# Substitutions in a minibinder for sigma-70 region 2

The target is sigma-70 region 2 from Actinomycetes.

Target sequence: MADNEYTEYVTAALPWLRRTAYLLCGDVHSTDDVVQVAITRLYTNWRRAKAADNIDAYVRTILVRTFLNERRRP

Starting minibinder: SLKEEIKEKQKRAKEKEKELKEKYGDSPLAEEVADMKALLEDGEGSDDEEELSVLIEAADRLLAKAIEALKKGKANQ

Predicted complex (target, then binder):
């Protein structure tokens, strides 16, 4: 079922997602915000993410774009 | 240029990851450098200057931490 696959992926990926977001953000609060938005976007795009040649790279792209969107906000 | 800087940071990240693994084995800092390496590899295919700029900033911070750790590593045998 799609929800099981998504949940299993995020559970395994969450440690490296947080590390990666922290590299970009530099603080814990911003890191948690960026990660939460990114995993939400992953959920809504799960079928496309599963079909990607490299799912980790697809998710990293989401993470970086989420970070950039947060910086562009006045 | 930002693309030249990305290539330079990628080269340094590869070097520091190798040095960290040789001296400390699998460690949290080596994992951080590996994560940065993956980000920089993604960035090599990007023409988005805003993306490249933030990757360079993050890489500089992490590489500085790695260099400092390698200088102090002789005390932690």
């Amino acid at each position: 079922m799609a929800d099981n696959e998504y949940t299993e992926y995020v559970t395994a990926a969450l440690p490296w997602l947080r590390r990666t977001a922290y590299l970009l953000c530099g603080d814990v609060h911003s890191t948690d915000d960026v990660v939460q938005v990114a995993i939400t976007r992953l959920y809504t795009n799960w079928r496309r993410a599963k079909a990607a040649d490299n799912i980790d790279a697809y998710v990293r792209t989401i993470l970086v774009r989420t970070f950039l969107n947060e910086r562009r906000r006045p | 240029s930002l693309k030249e800087e990305i290539k330079e940071k990628q080269k340094r990240a590869k070097e520091k990851e190798k040095e960290l693994k040789e001296k400390y084995g699998d460690s949290p800092l080596a994992e951080e450098v590996a994560d940065m390496k993956a980000l920089l590899e993604d960035g090599e295919g990007s023409d988005d200057e805003e993306e490249l700029s933030v990757l360079i900033e993050a890489a500089d911070r992490l590489l500085a931490k790695a260099i400092e750790a390698l200088k102090k590593g002789k005390a932690n045998q």

All structures and binding effects here are model predictions, and experiments might show something different.

Trial 1. E31Q/E51Q/L55H was predicted to diminish binding sharply. In the starting binder, E31 on helix 2 formed a salt bridge with target R19, while on helix 3, E51 lay against target V64 and L55 grazed target L24. The variant could not be placed on the target with confidence. Removing negative charge opposite an arginine-rich surface may have hurt, as may putting histidine near a hydrophobic patch, but the effects could not be separated.

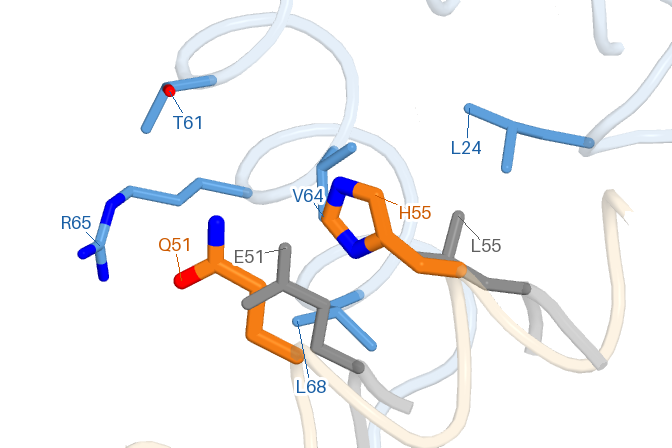
E51Q and L55H near target L24, V64, R65 and L68, with old side chains in gray, new ones in orange and target residues in blue. Throughout, dashed lines are the polar contacts of just the one model drawn; the text follows the consensus of the predictions, so the two can differ.

Trial 2. E31Y left predicted affinity about where it was. The salt bridge to target R19 gave way to tyrosine packing against the same residue. Aromatic rings can sit comfortably alongside arginine, so one contact may have made up for the other. The starting design was kept.

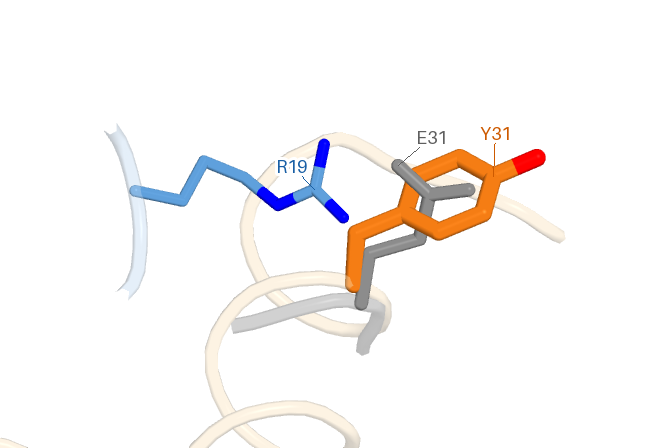
E31Y beside target R19.

Trial 3. With L39N, predicted affinity fell steeply. The leucine, on binder helix 2, had rested against target T20 and R60. Asparagine made a hydrogen bond to R60 instead, and neighboring binder A38 lost its contact with that arginine. A small polar side chain was apparently a poor replacement for leucine's hydrophobic packing, even with a hydrogen bond to offer.

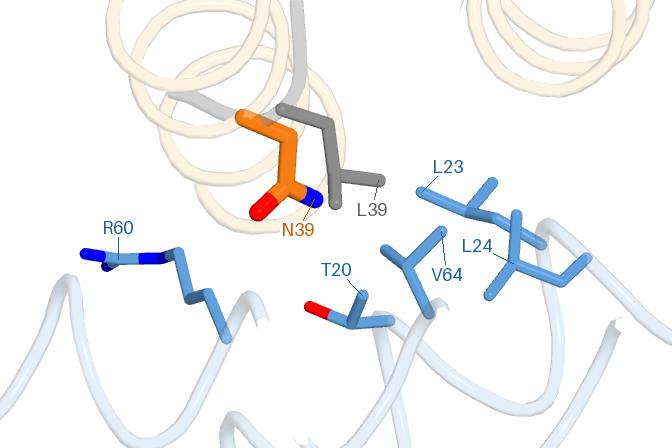
L39N among target T20, L23, L24, R60 and V64.

Trial 4. V54R/E57L/R61E ranked far worse than the starting design. All three positions lie on binder helix 3, where V54 had packed against target F67 and L68, E57 had paired with target R71, and R61 had hydrogen-bonded to the backbone of target L23. No reliable binding arrangement emerged for the variant. Each substitution overturned the chemistry of an existing contact, so any of them could have contributed.

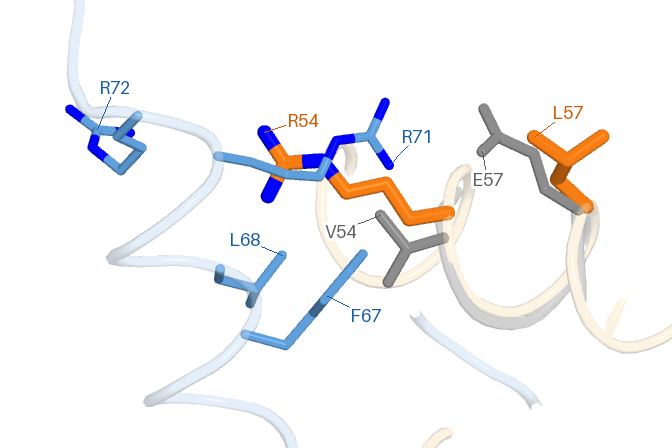
V54R and E57L, laid onto the earlier design's pose, near target F67, L68, R71 and R72.

Trial 5. R61E on its own had a strongly negative predicted effect. The hydrogen bond to the backbone of target L23 disappeared, and the glutamate found no stable partner on the target. L23 lies near the end of a helix, where backbone carbonyls tend to be exposed. Arginine can donate hydrogen bonds to them and glutamate cannot, which probably explains the loss.

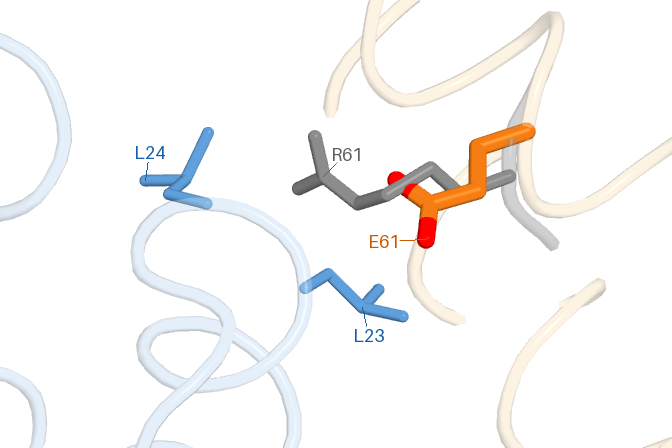
R61E next to target L23 and L24.

Trial 6. D42Y made little difference to predicted binding. This helix 2 position traded its salt bridge with target R60 for packing against target T61 and V64. Binder L39 also gained contact with target L23 and L24, and binder E51 with target L68. The extra packing may have just offset the lost charge pair, and the starting design stayed in place.

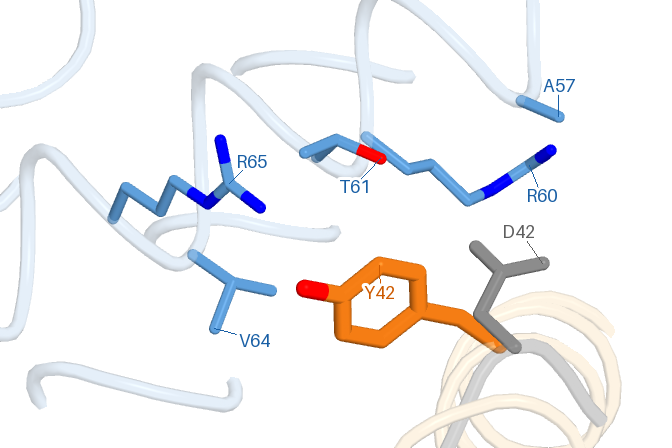
D42Y with target A57, R60, T61, V64 and R65.

Trial 7. E44L was predicted to boost binding. Neither side chain at this helix 2 position made steady contact with the target, although binder A58 now packed against target L24. The effect may have been indirect, perhaps a shift in how the binder's helices sat together, but the contacts did not establish a cause. This variant became the best design so far.

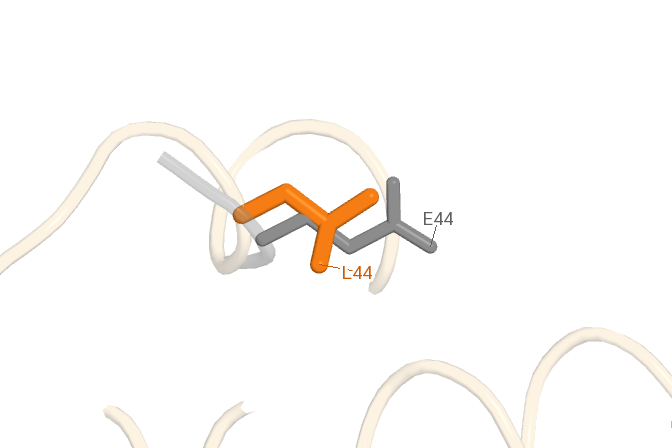
E44L, with no target residue close enough to be drawn.

Trial 8. Predicted affinity rose again with A38N/G45K/A66V. On binder helix 2, N38 lay against target R60 as the alanine had, while position 45 and helix 3 position 66 stayed clear of the target. Replacing glycine often steadies a helix, but the contacts left the gain unexplained and no single substitution could be credited. All three were carried forward.

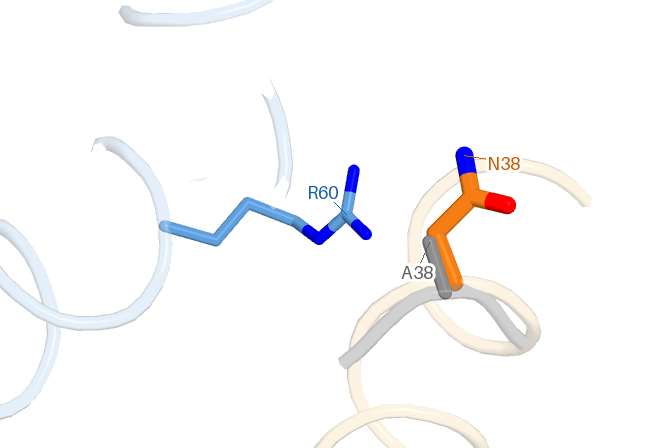
A38N beside target R60.

Trial 9. E31D/E32H/L39F ranked much worse than the best design so far. On binder helix 2, position 31 lost what had become a marginal contact with target R19, and position 32 switched from target L23 to R19. F39 kept the leucine's contacts with target T20 and R60 and also reached V64, while binder D35 stopped packing against R19. The larger ring may have disturbed the helix's fit, though the other substitutions could also have been responsible.

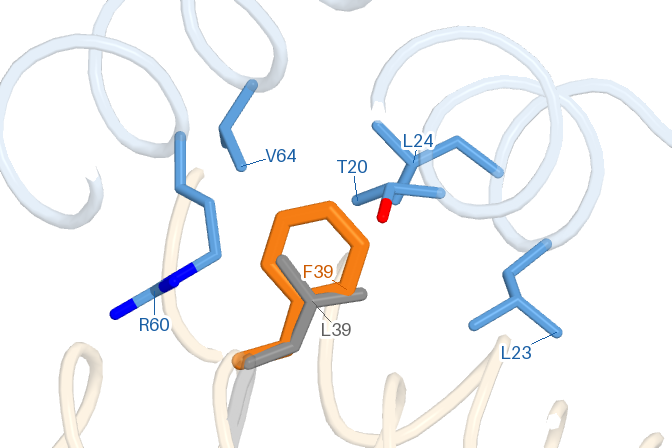
L39F among target T20, L23, L24, R60 and V64.

Trial 10. A34K had an essentially neutral predicted effect. Neither alanine nor lysine at this helix 2 position engaged the target consistently, so the added length and charge probably had little to act on. It was not kept.

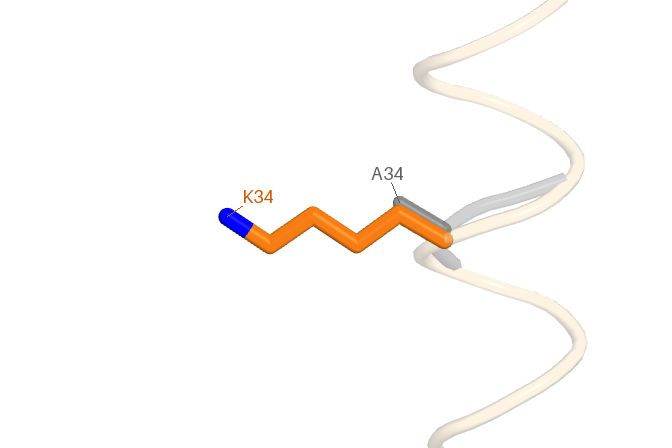
A34K, with no target residue near enough to show.

Trial 11. For Q10E/L29A/L55I, the predicted effect was positive. Binder positions 10 and 29, on helices 1 and 2, had no lasting target contact before or after, and position 55 lost its faint contacts with target L24 and V64. Elsewhere in the binder, E31 regained its salt bridge with target R19, L39 gained packing against target L24, and E32 eased away from target L23. Helix 2 may have settled into a better position, though which substitution mattered was unclear. The trio joined the best design so far.

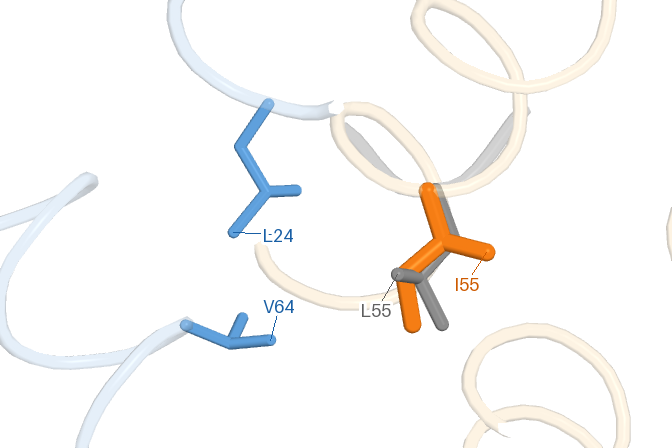
L55I near target L24 and V64.

Trial 12. E32S ranked about level with the best design so far. Glutamate and serine both only brushed target L23, suggesting that this position on the edge of the interface contributed little. The glutamate was retained.

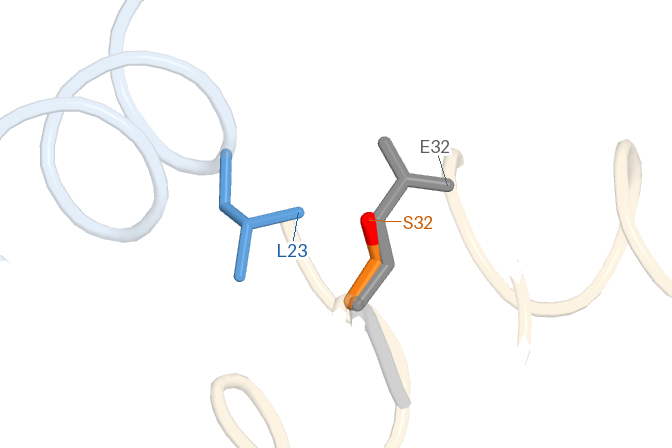
E32S beside target L23.

Trial 13. D35W/E57R/A58R was predicted to diminish binding. On binder helix 2, W35 packed against target W16 in place of the aspartate's salt bridge to R19. On helix 3, R57 lost the salt bridge to target R71. R58 contacted target L23 and L24 and hydrogen-bonded to the L24 backbone, but it brought a positive charge close to R71, and binder R61 lost its own bond to that backbone. The new contacts seemingly could not repay the lost charge pairing and likely repulsion.

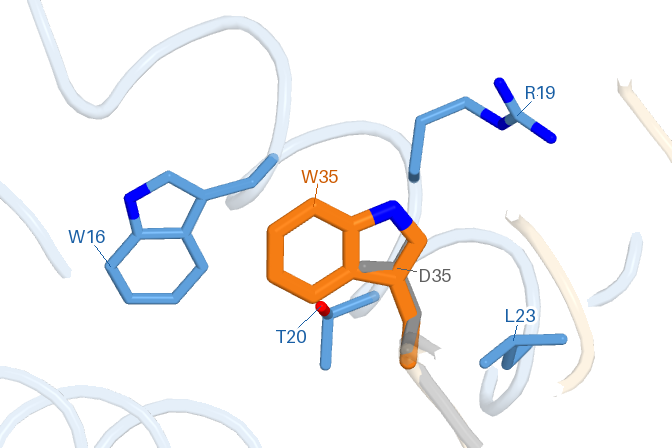
D35W with target W16, R19, T20 and L23.

Trial 14. E31W/L39F/E50V produced a large fall in predicted affinity. Binder E31 had formed a salt bridge with target R19, and L39 had packed against target T20 and L24. E50, on helix 3, had lain against target L68 while pairing with R72. The variant had no dependable placement on the target. L39F had now appeared in two steep declines, which suggested crowding, but it was never tested alone.

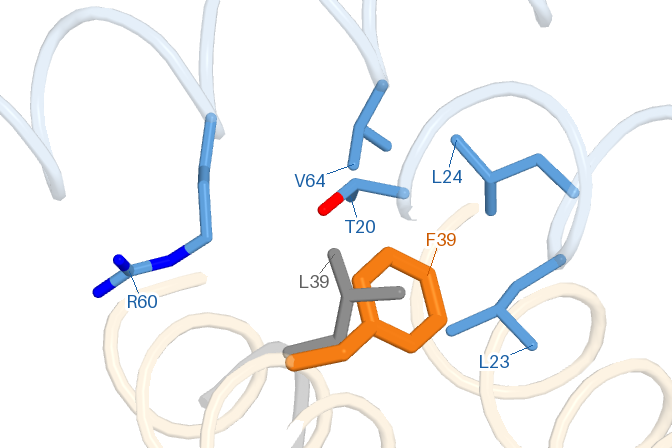
L39F, laid onto the earlier design's pose, with target T20, L23, L24, R60 and V64.

Trial 15. E51Q/E57D/A58N ranked worse than the best design so far. Binder Q51 stayed against target V64 but exchanged a salt bridge with target R65 for a hydrogen bond to T61, while binder D48 took over the pairing with R65. D57 kept its negative charge yet lost target R71, probably because aspartate is shorter. N58 still touched target L24, but binder L39 no longer did, and binder E50 lost its packing against target L68. Together these changes suggested a looser fit.

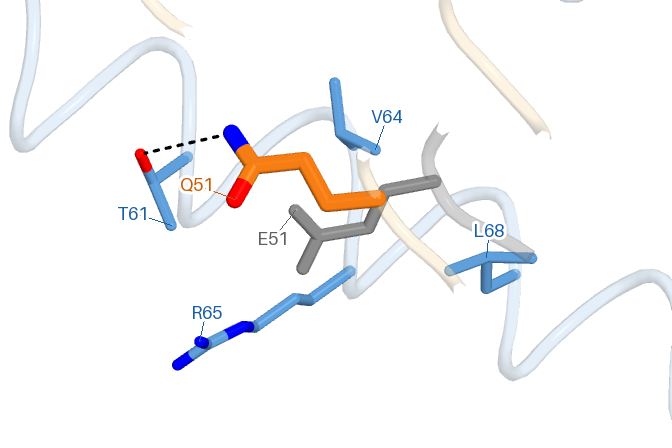
E51Q near target T61, V64, R65 and L68.

Trial 16. Predicted affinity fell with E51N/E57A/L62F. On binder helix 3, N51 kept contact with target V64 but lost the R65 salt bridge, which again passed to binder D48. A57 could not pair with target R71, while F62 packed against target L23 as the leucine had. Binder L39 and E50 again lost their packing against target L24 and L68, respectively. The resemblance to trial 15 pointed toward the missing glutamates, without isolating either.

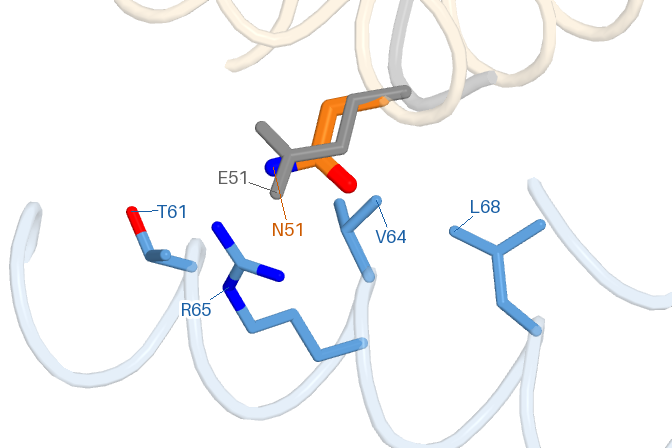
E51N near target T61, V64, R65 and L68.

Trial 17. D35H/N38E/E50F was predicted to diminish binding greatly. Binder H35 packed against target W16 and R19, with a hydrogen bond to R19 replacing the salt bridge, and binder E31 stopped packing against that arginine. E38 added a salt bridge to target R60. F50 lay against target L68 and R72 but could not pair with the latter's charge. The electrostatic losses at R19 and R72 plausibly outweighed the gain at R60.

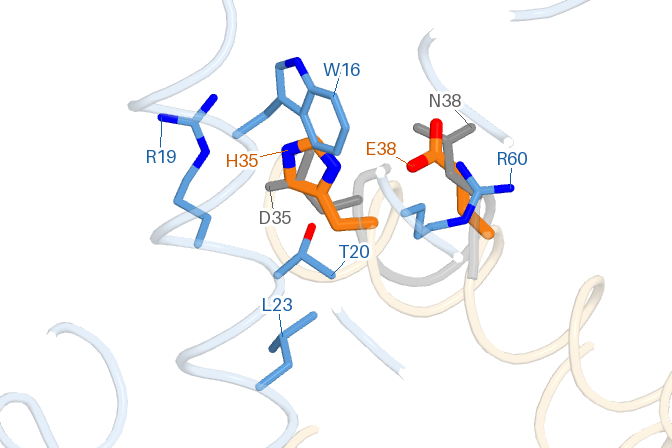
D35H and N38E with target W16, R19, T20, L23 and R60.

The best design overall came from trial 11 and carried Q10E/L29A/A38N/E44L/G45K/L55I/A66V. Its interface was modelled with confidence, and it ranked far better for predicted binding than the start, although N38 was the only substituted residue in steady contact with the target.

Final sequence: SLKEEIKEKEKRAKEKEKELKEKYGDSPAAEEVADMKNLLEDGLKSDDEEELSVIIEAADRLLAKVIEALKKGKANQ

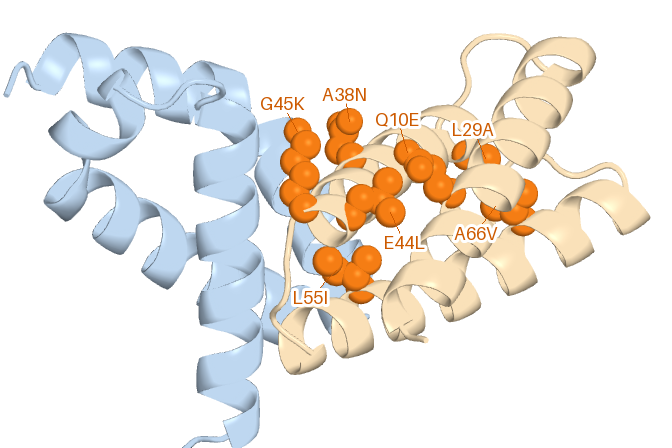
The final complex, with the target in pale blue, the binder in pale orange and side chains that differ from the start as orange spheres.

The predictions favor a binder that covers this target's hydrophobic patches and meets the surrounding arginines with acidic side chains. The nonpolar contacts came from binder L39 on target T20 and L24, M36 and L62 on L23, A58 on L24, and V54 on F67 and L68. Single substitutions made the clearest case for keeping leucine at 39 and a hydrogen bond donor such as arginine at 61, where it reached the backbone of target L23 and L24.

Around that core, the favored pairings were binder D35 with target R19, E50 with R72, E51 with R65, and E57 with R71. Every variant that altered one of these ranked worse, though always with other substitutions present. Binder E31 and D42, paired with target R19 and R60, each tolerated tyrosine, and positions 32 and 34 also accepted a change.

The predictions argue against asparagine at binder position 39 and glutamate at 61. More tentatively, they disfavor phenylalanine at 39, a shorter side chain at 57, and positive charge near target R71. The predicted gains came from keeping the main contact residues and changing positions at the rim of the interface or away from it.